# An antibody against the anaerobic regulatory protein

The target is the Crp-type helix-turn-helix domain of the anaerobic regulatory protein from Aggregatibacter actinomycetemcomitans. The site spans its N-terminal helix, a later helix rich in basic residues, and neighbouring strands and loops.

Target sequence: MNAEERLAAFIYNLSQRYSARGFSAREFRLTMTRGDIGNYLGLTVETISRLLGRFQKLGVLSVQGKYITINNMA

The binder is an antibody Fv, with its heavy and light chains each numbered sequentially.

Starting design: VH: QVQLVQSGAEVKKPGASVKVSCKASGYNFKFYLINWMRQAPGQGLEWMGWILHIFGSRKYADKFQGRVTFTLDTSISTAYMELSRLRSDDTAVYYCARSTFDDLSFDYWGQGTLVTVSS VL: DVVMTQSPLSLPVTLGQPASISCRSSQSLVDSGGDTDLHWYLQKPGQSPQLLIYKASNRASGVPDRFSGSGSGTDFTLKISRVEAEDVGVYYCMQTVDQHYTFGQGTKLEIK

This is the structural model for those sequences.
């Protein structure tokens, strides 16, 4: 999987883990830093920040501080 | 080898609906946007919107909001575009195209589907 | 909406000569990440469009190096250093700077 696939899958899987625990699948707290996510996925902080910016530009995600919202979930 | 194969030409009457399919192969379908465009005879390209599998996200161009619906059948890697309340000026070739998050350009296109709306 | 204006709309060219197509946007196409969100497509007669240039200046895979893109901000140019018969078709610019994508009107390149 390439960088954008790995990050998208990471966010989706995290959303599913929150949902499985009875929390929101749509809006959740990201406890890992961008450095932590980078170490986990084999990506640089710069790459992660760039890709999150692209998801926000598309309107698919909203990122505010450590909170992620997945927008337009059907 | 990335490929997008669309359904065949359709002839419809005003007021009807049409559903065009776009079957994807050769890549991880869930991680890429499918964009829909149309091109009226002798005219330019017009973007209609996109659908994204992994987050269940859709975007519709304002002009088509309320008349167009994008859906997926993920078991067969297929995207659908349904346009309702057809008018004669909806006569066009309809295209699907793939894009990535990285550059948002449309790197692979389907072959196009002619939809003719005539009374 | 971002308005994309191409010129010329019709471009007759002699084989082997250079060609230049202009695309102008109603607002800057530089996004918050510093990328220029302008792309070029060629639609050959009877075919689907194909990607030529992405993000203003990057050639897509398999595109000959006689094609080049340049510009930033609101003014963009596609150049063909030596036109070949296979270059005939309609060229479109498209912006993806915002969430509503728009195309230019198209430039029809013909061999005269």
């Amino acid at each position: 999987m390439n960088a954008e696939e790995r990050l998208a899958a990471f966010i989706y899987n995290l959303s599913q883990r929150y949902s499985a625990r009875g929390f929101s699948a749509r809006e959740f707290r990201l406890t890992m830093t961008r450095g932590d996510i980078g170490n986990y996925l084999g990506l640089t902080v710069e790459t992660i920040s760039r890709l999150l910016g692209r998801f926000q530009k598309l309107g698919v995600l909203s990122v505010q501080g450590k909170y992620i919202t997945i927008n337009n979930m059907a | 080898q990335v490929q997008l194969v669309q359904s065949g030409a359709e002839v419809k009457k005003p007021g009807a609906s049409v559903k065009v399919s776009c079957k994807a192969s050769g890549y991880n379908f869930k991680f890429y946007l499918i964009n829909w465009m149309r091109q009226a005879p002798g005219q330019g390209l017009e973007w209609m919107g996109w659908i994204l599998h992994i987050f269940g996200s859709r975007k519709y161009a304002d002009k088509f909001q309320g008349r167009v619906t994008f859906t997926l059948d993920t078991s067969i890697s297929t995207a659908y575009m349904e346009l309702s309340r057809l008018r004669s000026d909806d006569t066009a070739v309809y295209y699907c195209a793939r894009s990535t998050f990285d550059d948002l350009s449309f790197d692979y296109w389907g072959q196009g589907t002619l939809v003719t709306v005539s009374s | 909406d971002v308005v994309m204006t191409q010129s010329p709309l019709s471009l007759p060219v002699t084989l082997g000569q250079p060609a230049s197509i202009s695309c102008r946007s109603s607002q800057s196409l530089v996004d918050s990440g510093g990328d220029t969100d302008l792309h070029w497509y060629l639609q050959k007669p009877g075919q689907s469009p194909q990607l030529l240039i992405y993000k203003a200046s990057n050639r897509a895979s398999g595109v000959p190096d006689r094609f080049s893109g340049s510009g930033s901000g609101t003014d963009f140019t596609l150049k063909i250093s030596r036109v070949e018969a296979e270059d005939v078709g309609v060229y479109y610019c498209m912006q993806t700077v915002d969430q509503h994508y728009t195309f230019g009107q198209g430039t029809k390149l013909e061999i005269k």

All structures and binding outcomes here are computed, and none has been tested experimentally. Each mutant is compared with the working design, the best so far.

## Heavy CDR2 and light CDR3

Were the binder to carry heavy Arg58 to Trp, in CDR2, how would it fare?

Result: Likely worse than the starting design. Arginine grazes target Asn72 and Ala74, whereas tryptophan lies against both and Met73. However, heavy Leu33 and Trp50 lose target Leu58, so gripping the tail may cost more central packing.

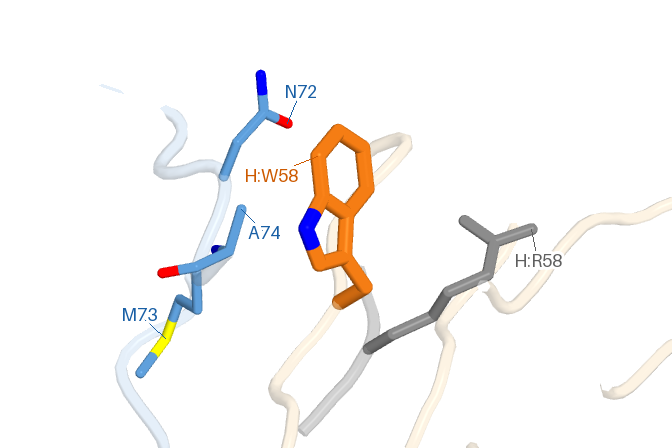
Heavy Arg58 to Trp, old side chain gray and new orange, with target Asn72, Met73 and Ala74 in blue. The close-ups each come from a single predicted structure, whose polar contacts are dashed; some don't hold up in repeat predictions, and the text doesn't count them.

Could heavy Phe55 to Tyr, also in CDR2, boost binding?

Result: No, predicted binding falls. Phenylalanine nestles among target Ala8, Ile11, Tyr12, Val60 and Ile70. Tyrosine hydrogen-bonds to the Ala8 backbone but loses Ile11. That bond may at best repay the cost of burying a hydroxyl.

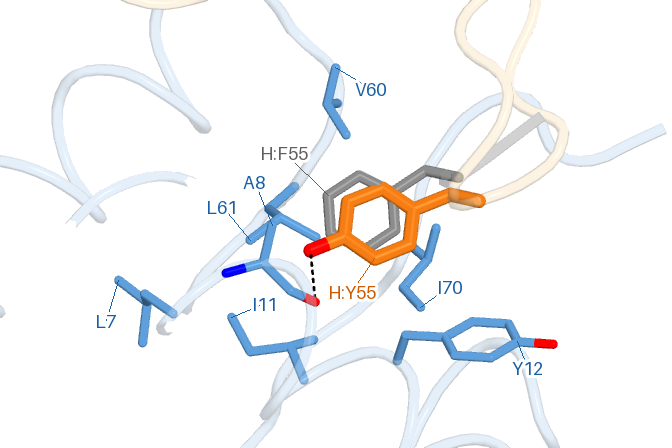
Heavy Phe55 to Tyr among target Ala8, Ile11, Tyr12, Val60 and Ile70.

What affinity change is expected for light Gln99 to Phe, in CDR3?

Result: A predicted decrease. Glutamine hydrogen-bonds to the backbone of target Lys57 and rests against Leu58. The phenyl ring cannot supply that bond and only brushes Lys57.

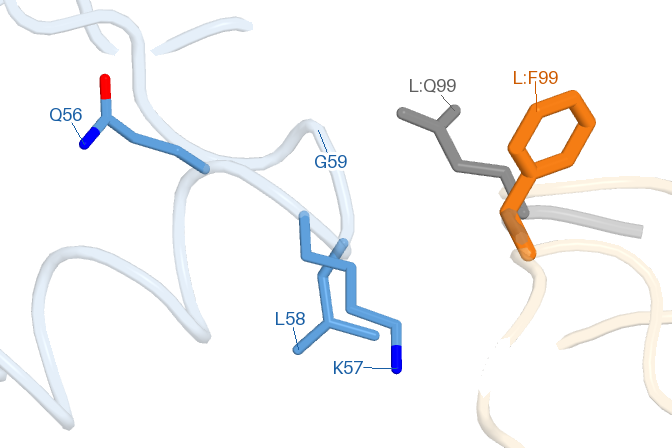
Light Gln99 to Phe beside target Lys57 and Leu58.

Is binding enhanced by heavy Phe55 to Arg?

Result: No, it is predicted to be greatly diminished. The mutant cannot be placed reliably, so its contacts are unknown. A charged group presumably suits the ring's hydrophobic pocket poorly.

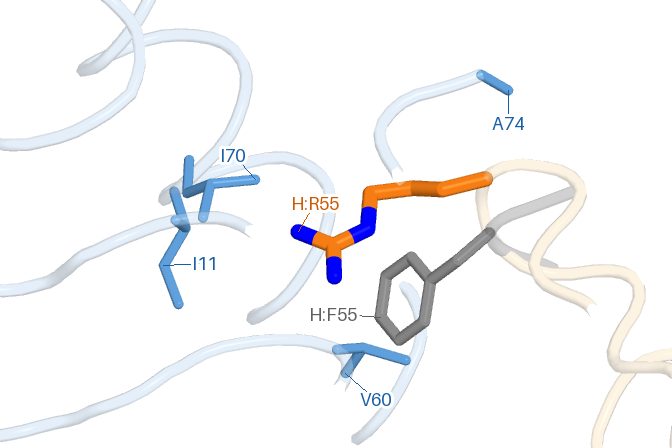
Heavy Phe55 to Arg, with the old binder laid onto the new pose, near target Ile11, Val60, Ile70 and Ala74.

## Around the basic helix

Is binding gained or reduced with light Gly33 to Gln, in CDR1?

Result: Gained, in the prediction, and the substitution joins the working design. Glycine makes no lasting contact. Glutamine reaches target Arg50, hydrogen-bonding to its backbone and to Arg54. A polar side chain seems to suit this charged edge, though these particular bonds need not be the cause.

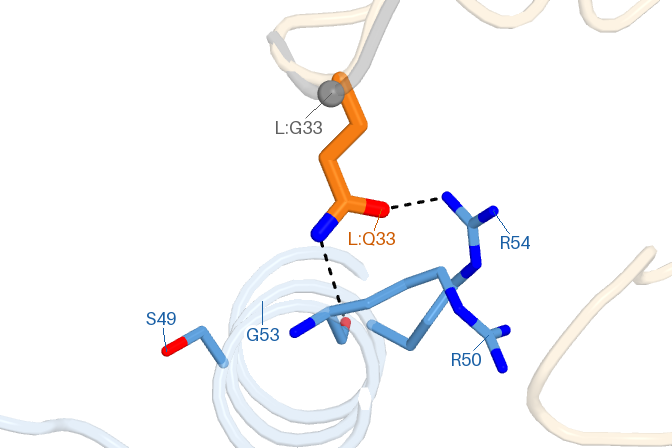
Light Gly33 to Gln beside target Arg50 and Arg54.

How would a mutant carrying heavy Phe101 to Glu, in CDR3, fare?

Result: Likely far worse than the working design. The ring lies against target Glu4, Phe55 and Leu58. Glutamate keeps the hydrophobic neighbours but brings negative charge close to Glu4, while heavy Phe55 loses target Ala8 and Tyr12. Repulsion and disturbed packing probably both contribute.

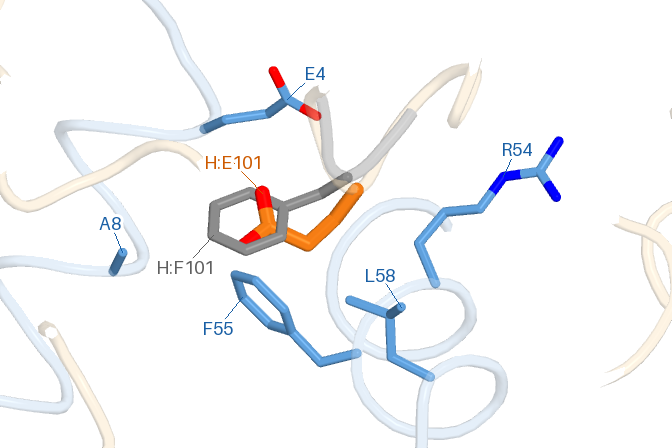
Heavy Phe101 to Glu among target Glu4, Phe55 and Leu58.

Could heavy Leu104 to Glu, in the same loop, strengthen binding?

Result: Yes, predicted binding improves, and the substitution is kept. Leucine touches target Lys57 and Leu58. Glutamate retains Leu58 and forms salt bridges with Arg54 and Lys57, although light Asp31 loses its bridge to Lys57. The benefit could come from pairing charges or from removing a greasy group from charged surroundings.

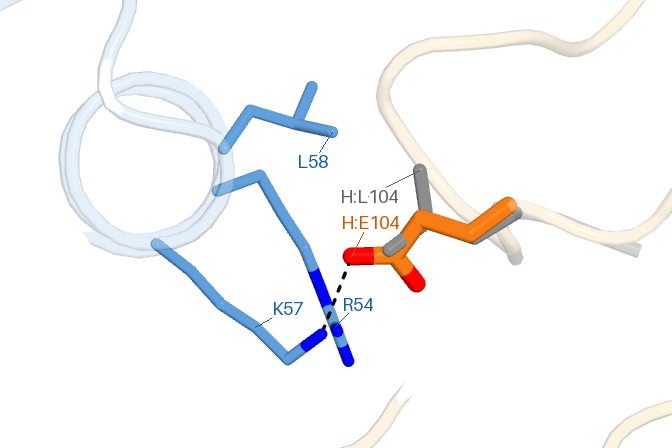
Heavy Leu104 to Glu beside target Arg54, Lys57 and Leu58.

What should we expect of affinity with light Gln99 to Tyr?

Result: A computed decrease. Like phenylalanine, tyrosine gives up the hydrogen bond to the target Lys57 backbone and the contact with Leu58. A flexible amide apparently fits where these rings do not.

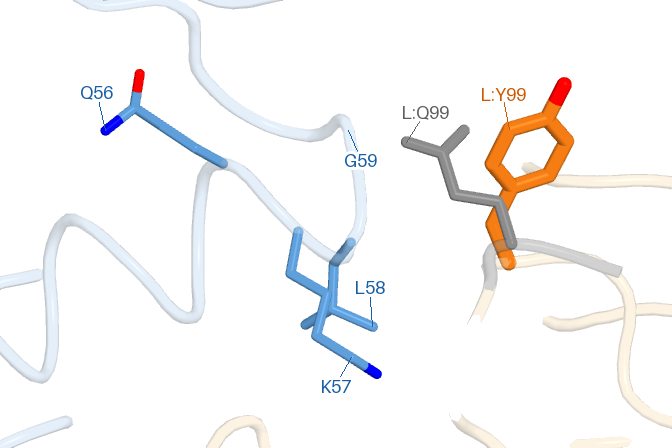
Light Gln99 to Tyr beside target Lys57 and Leu58.

Does light Gln33 to Asn enhance binding?

Result: No, modelled binding is essentially unaltered, and glutamine stays. The shorter amide only skims target Arg50 and Arg54, suggesting that glutamine's hydrogen bonds are dispensable.

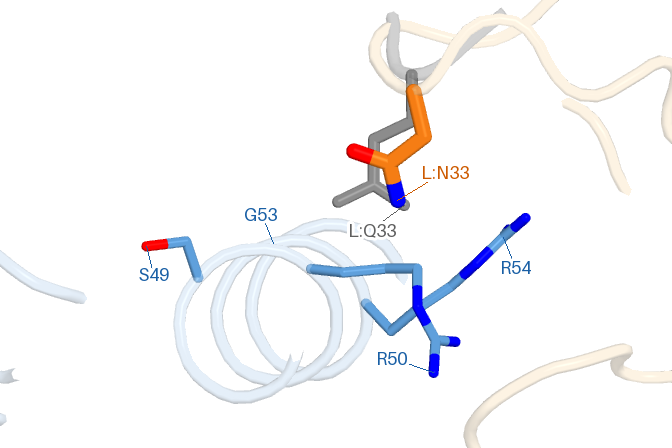
Light Gln33 to Asn near target Arg50 and Arg54.

## Across the heavy-chain loops

Do we gain or lose binding with heavy Ile54 to Val, in CDR2?

Result: Neither is predicted, so isoleucine stays. Both branched side chains cover target Ala8 and Tyr12, and the extra carbon appears to matter little.

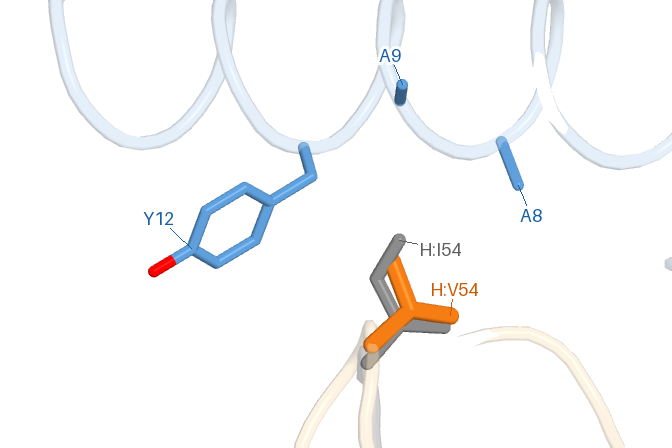
Heavy Ile54 to Val beside target Ala8, Ala9 and Tyr12.

Were we to change heavy Glu104 to Gly, how would the binder fare?

Result: Likely on par with the working design, which keeps glutamate. Glycine gives up the bridges to target Arg54 and Lys57 and the contact with Leu58. Perhaps removing leucine matters more than adding charge, although new heavy-chain contacts with target Met73 and Ala74 may compensate.

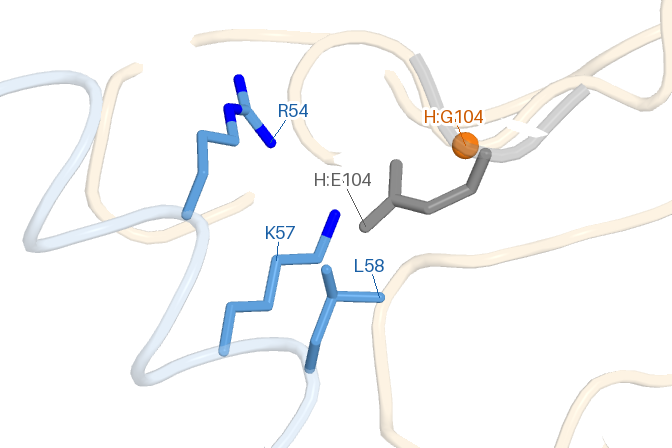
Heavy Glu104 to Gly near target Arg54, Lys57 and Leu58.

Could heavy Lys30 to Phe, in CDR1, boost binding?

Result: No, binding is expected to stay level, and lysine remains. Lysine scarcely reaches target Tyr12, while phenylalanine settles against it. Losses elsewhere, including heavy Phe31's contact with target Ala8, may offset this.

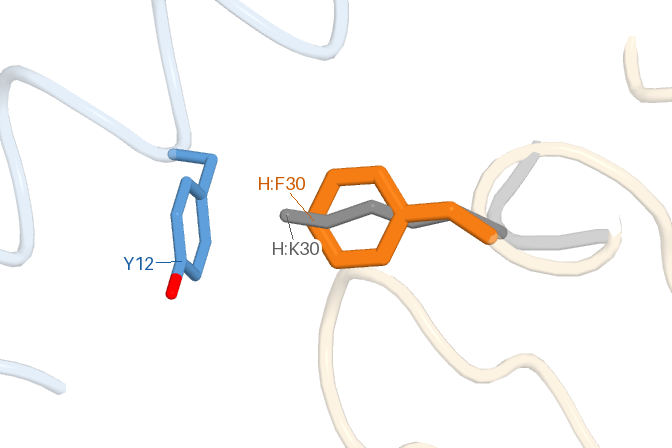
Heavy Lys30 to Phe beside target Tyr12.

What is the expected affinity change for heavy Gly56 to Asp, in CDR2?

Result: None to speak of is predicted, so glycine stays. Glycine grazes target Asn72, whereas aspartate meets Ala74 and forms a hydrogen bond between backbones. A bond to a potentially mobile chain end may be worth little.

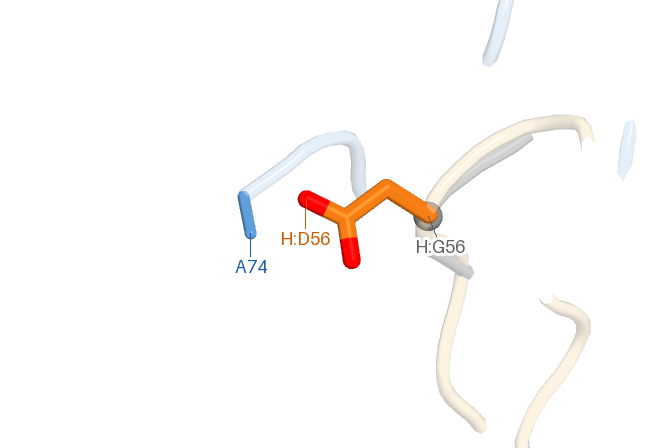
Heavy Gly56 to Asp beside target Ala74.

Is binding enhanced by heavy Arg58 to Pro?

Result: No, computed binding is diminished. In the working design, arginine now touches target Ala74 and hydrogen-bonds through its backbone to Asn72. Proline loses both, and heavy Phe55 loses target Tyr12. Its rigid ring and missing backbone NH may disturb CDR2.

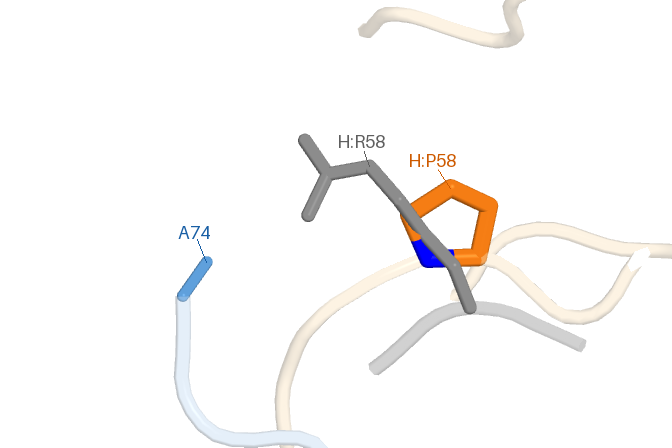
Heavy Arg58 to Pro near target Ala74.

Is binding gained or reduced with heavy Asp102 to Glu, in CDR3?

Result: A slight gain is predicted, and the substitution is kept. Aspartate forms salt bridges with target Arg50 and Arg54, and backbone hydrogen bonds to Glu4 and Arg54. Of these, the longer glutamate retains only the Arg50 bridge, and it still sits near the like charge of Glu4. The contacts do not explain the gain.

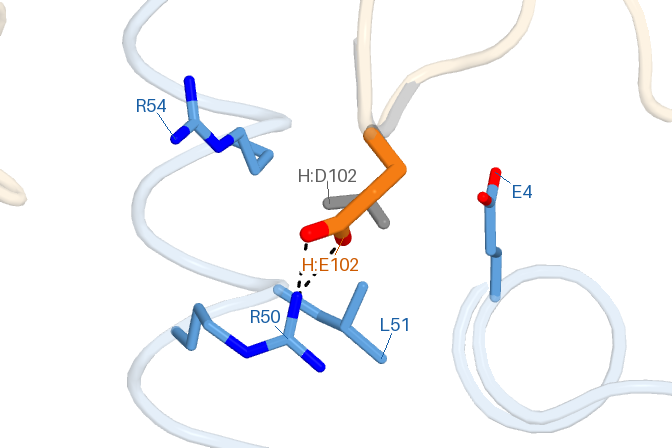
Heavy Asp102 to Glu among target Glu4, Arg50, Leu51 and Arg54.

How would heavy Phe55 to Tyr fare in this working design?

Result: Likely on par, so phenylalanine stays. Tyrosine again bonds to the target Ala8 backbone, this time keeping Ile11 but losing Leu61. Its cost seems to depend on the surrounding design.

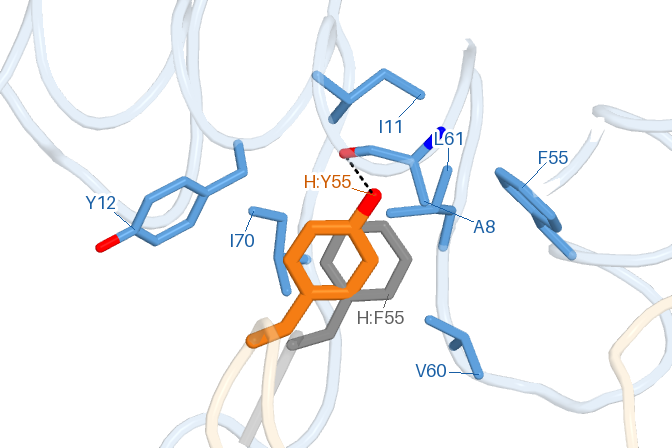
Heavy Phe55 to Tyr among target Ala8, Ile11, Tyr12, Val60, Leu61 and Ile70.

## The whole interface

The best design carries light Gly33 to Gln, heavy Leu104 to Glu and heavy Asp102 to Glu. It is predicted to bind far better than the start, with a confidently modelled interface.

Final design: VH: QVQLVQSGAEVKKPGASVKVSCKASGYNFKFYLINWMRQAPGQGLEWMGWILHIFGSRKYADKFQGRVTFTLDTSISTAYMELSRLRSDDTAVYYCARSTFEDESFDYWGQGTLVTVSS VL: DVVMTQSPLSLPVTLGQPASISCRSSQSLVDSQGDTDLHWYLQKPGQSPQLLIYKASNRASGVPDRFSGSGSGTDFTLKISRVEAEDVGVYYCMQTVDQHYTFGQGTKLEIK

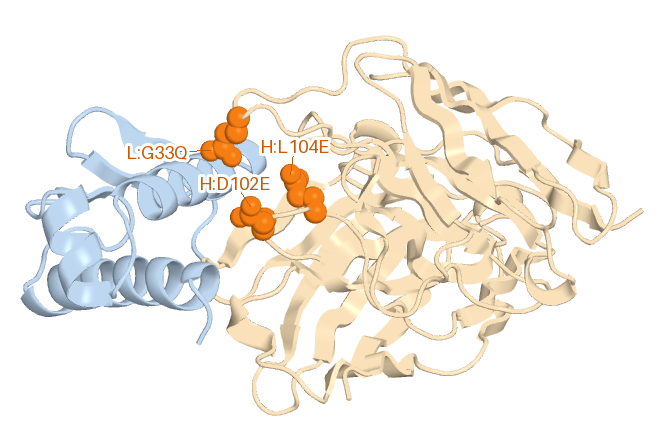
The final complex, target pale blue and binder pale orange, with side chains that differ from the start as orange spheres.

The predictions favor a hydrophobic centre, with heavy Phe55 in the pocket around target Ala8, Ile11 and Val60, and heavy Phe101 against target Phe55 and Leu58. Heavy Phe31, Leu33, Trp50 and Leu52 add packing, as does isoleucine or valine at heavy 54.

Along target Arg50, Arg54 and Lys57, they favor polar or acidic partners: an amide at light 33, glutamine at light 99 and, narrowly, glutamate over aspartate at heavy 102, alongside the light CDR1 aspartates. At heavy 104, glutamate is preferred to leucine, though glycine does about as well.

The changes to avoid are arginine at heavy 55, glutamate at heavy 101, aromatic rings at light 99, and tryptophan or proline at heavy 58. Extra contacts with the target's tail bring no predicted advantage in these mutants.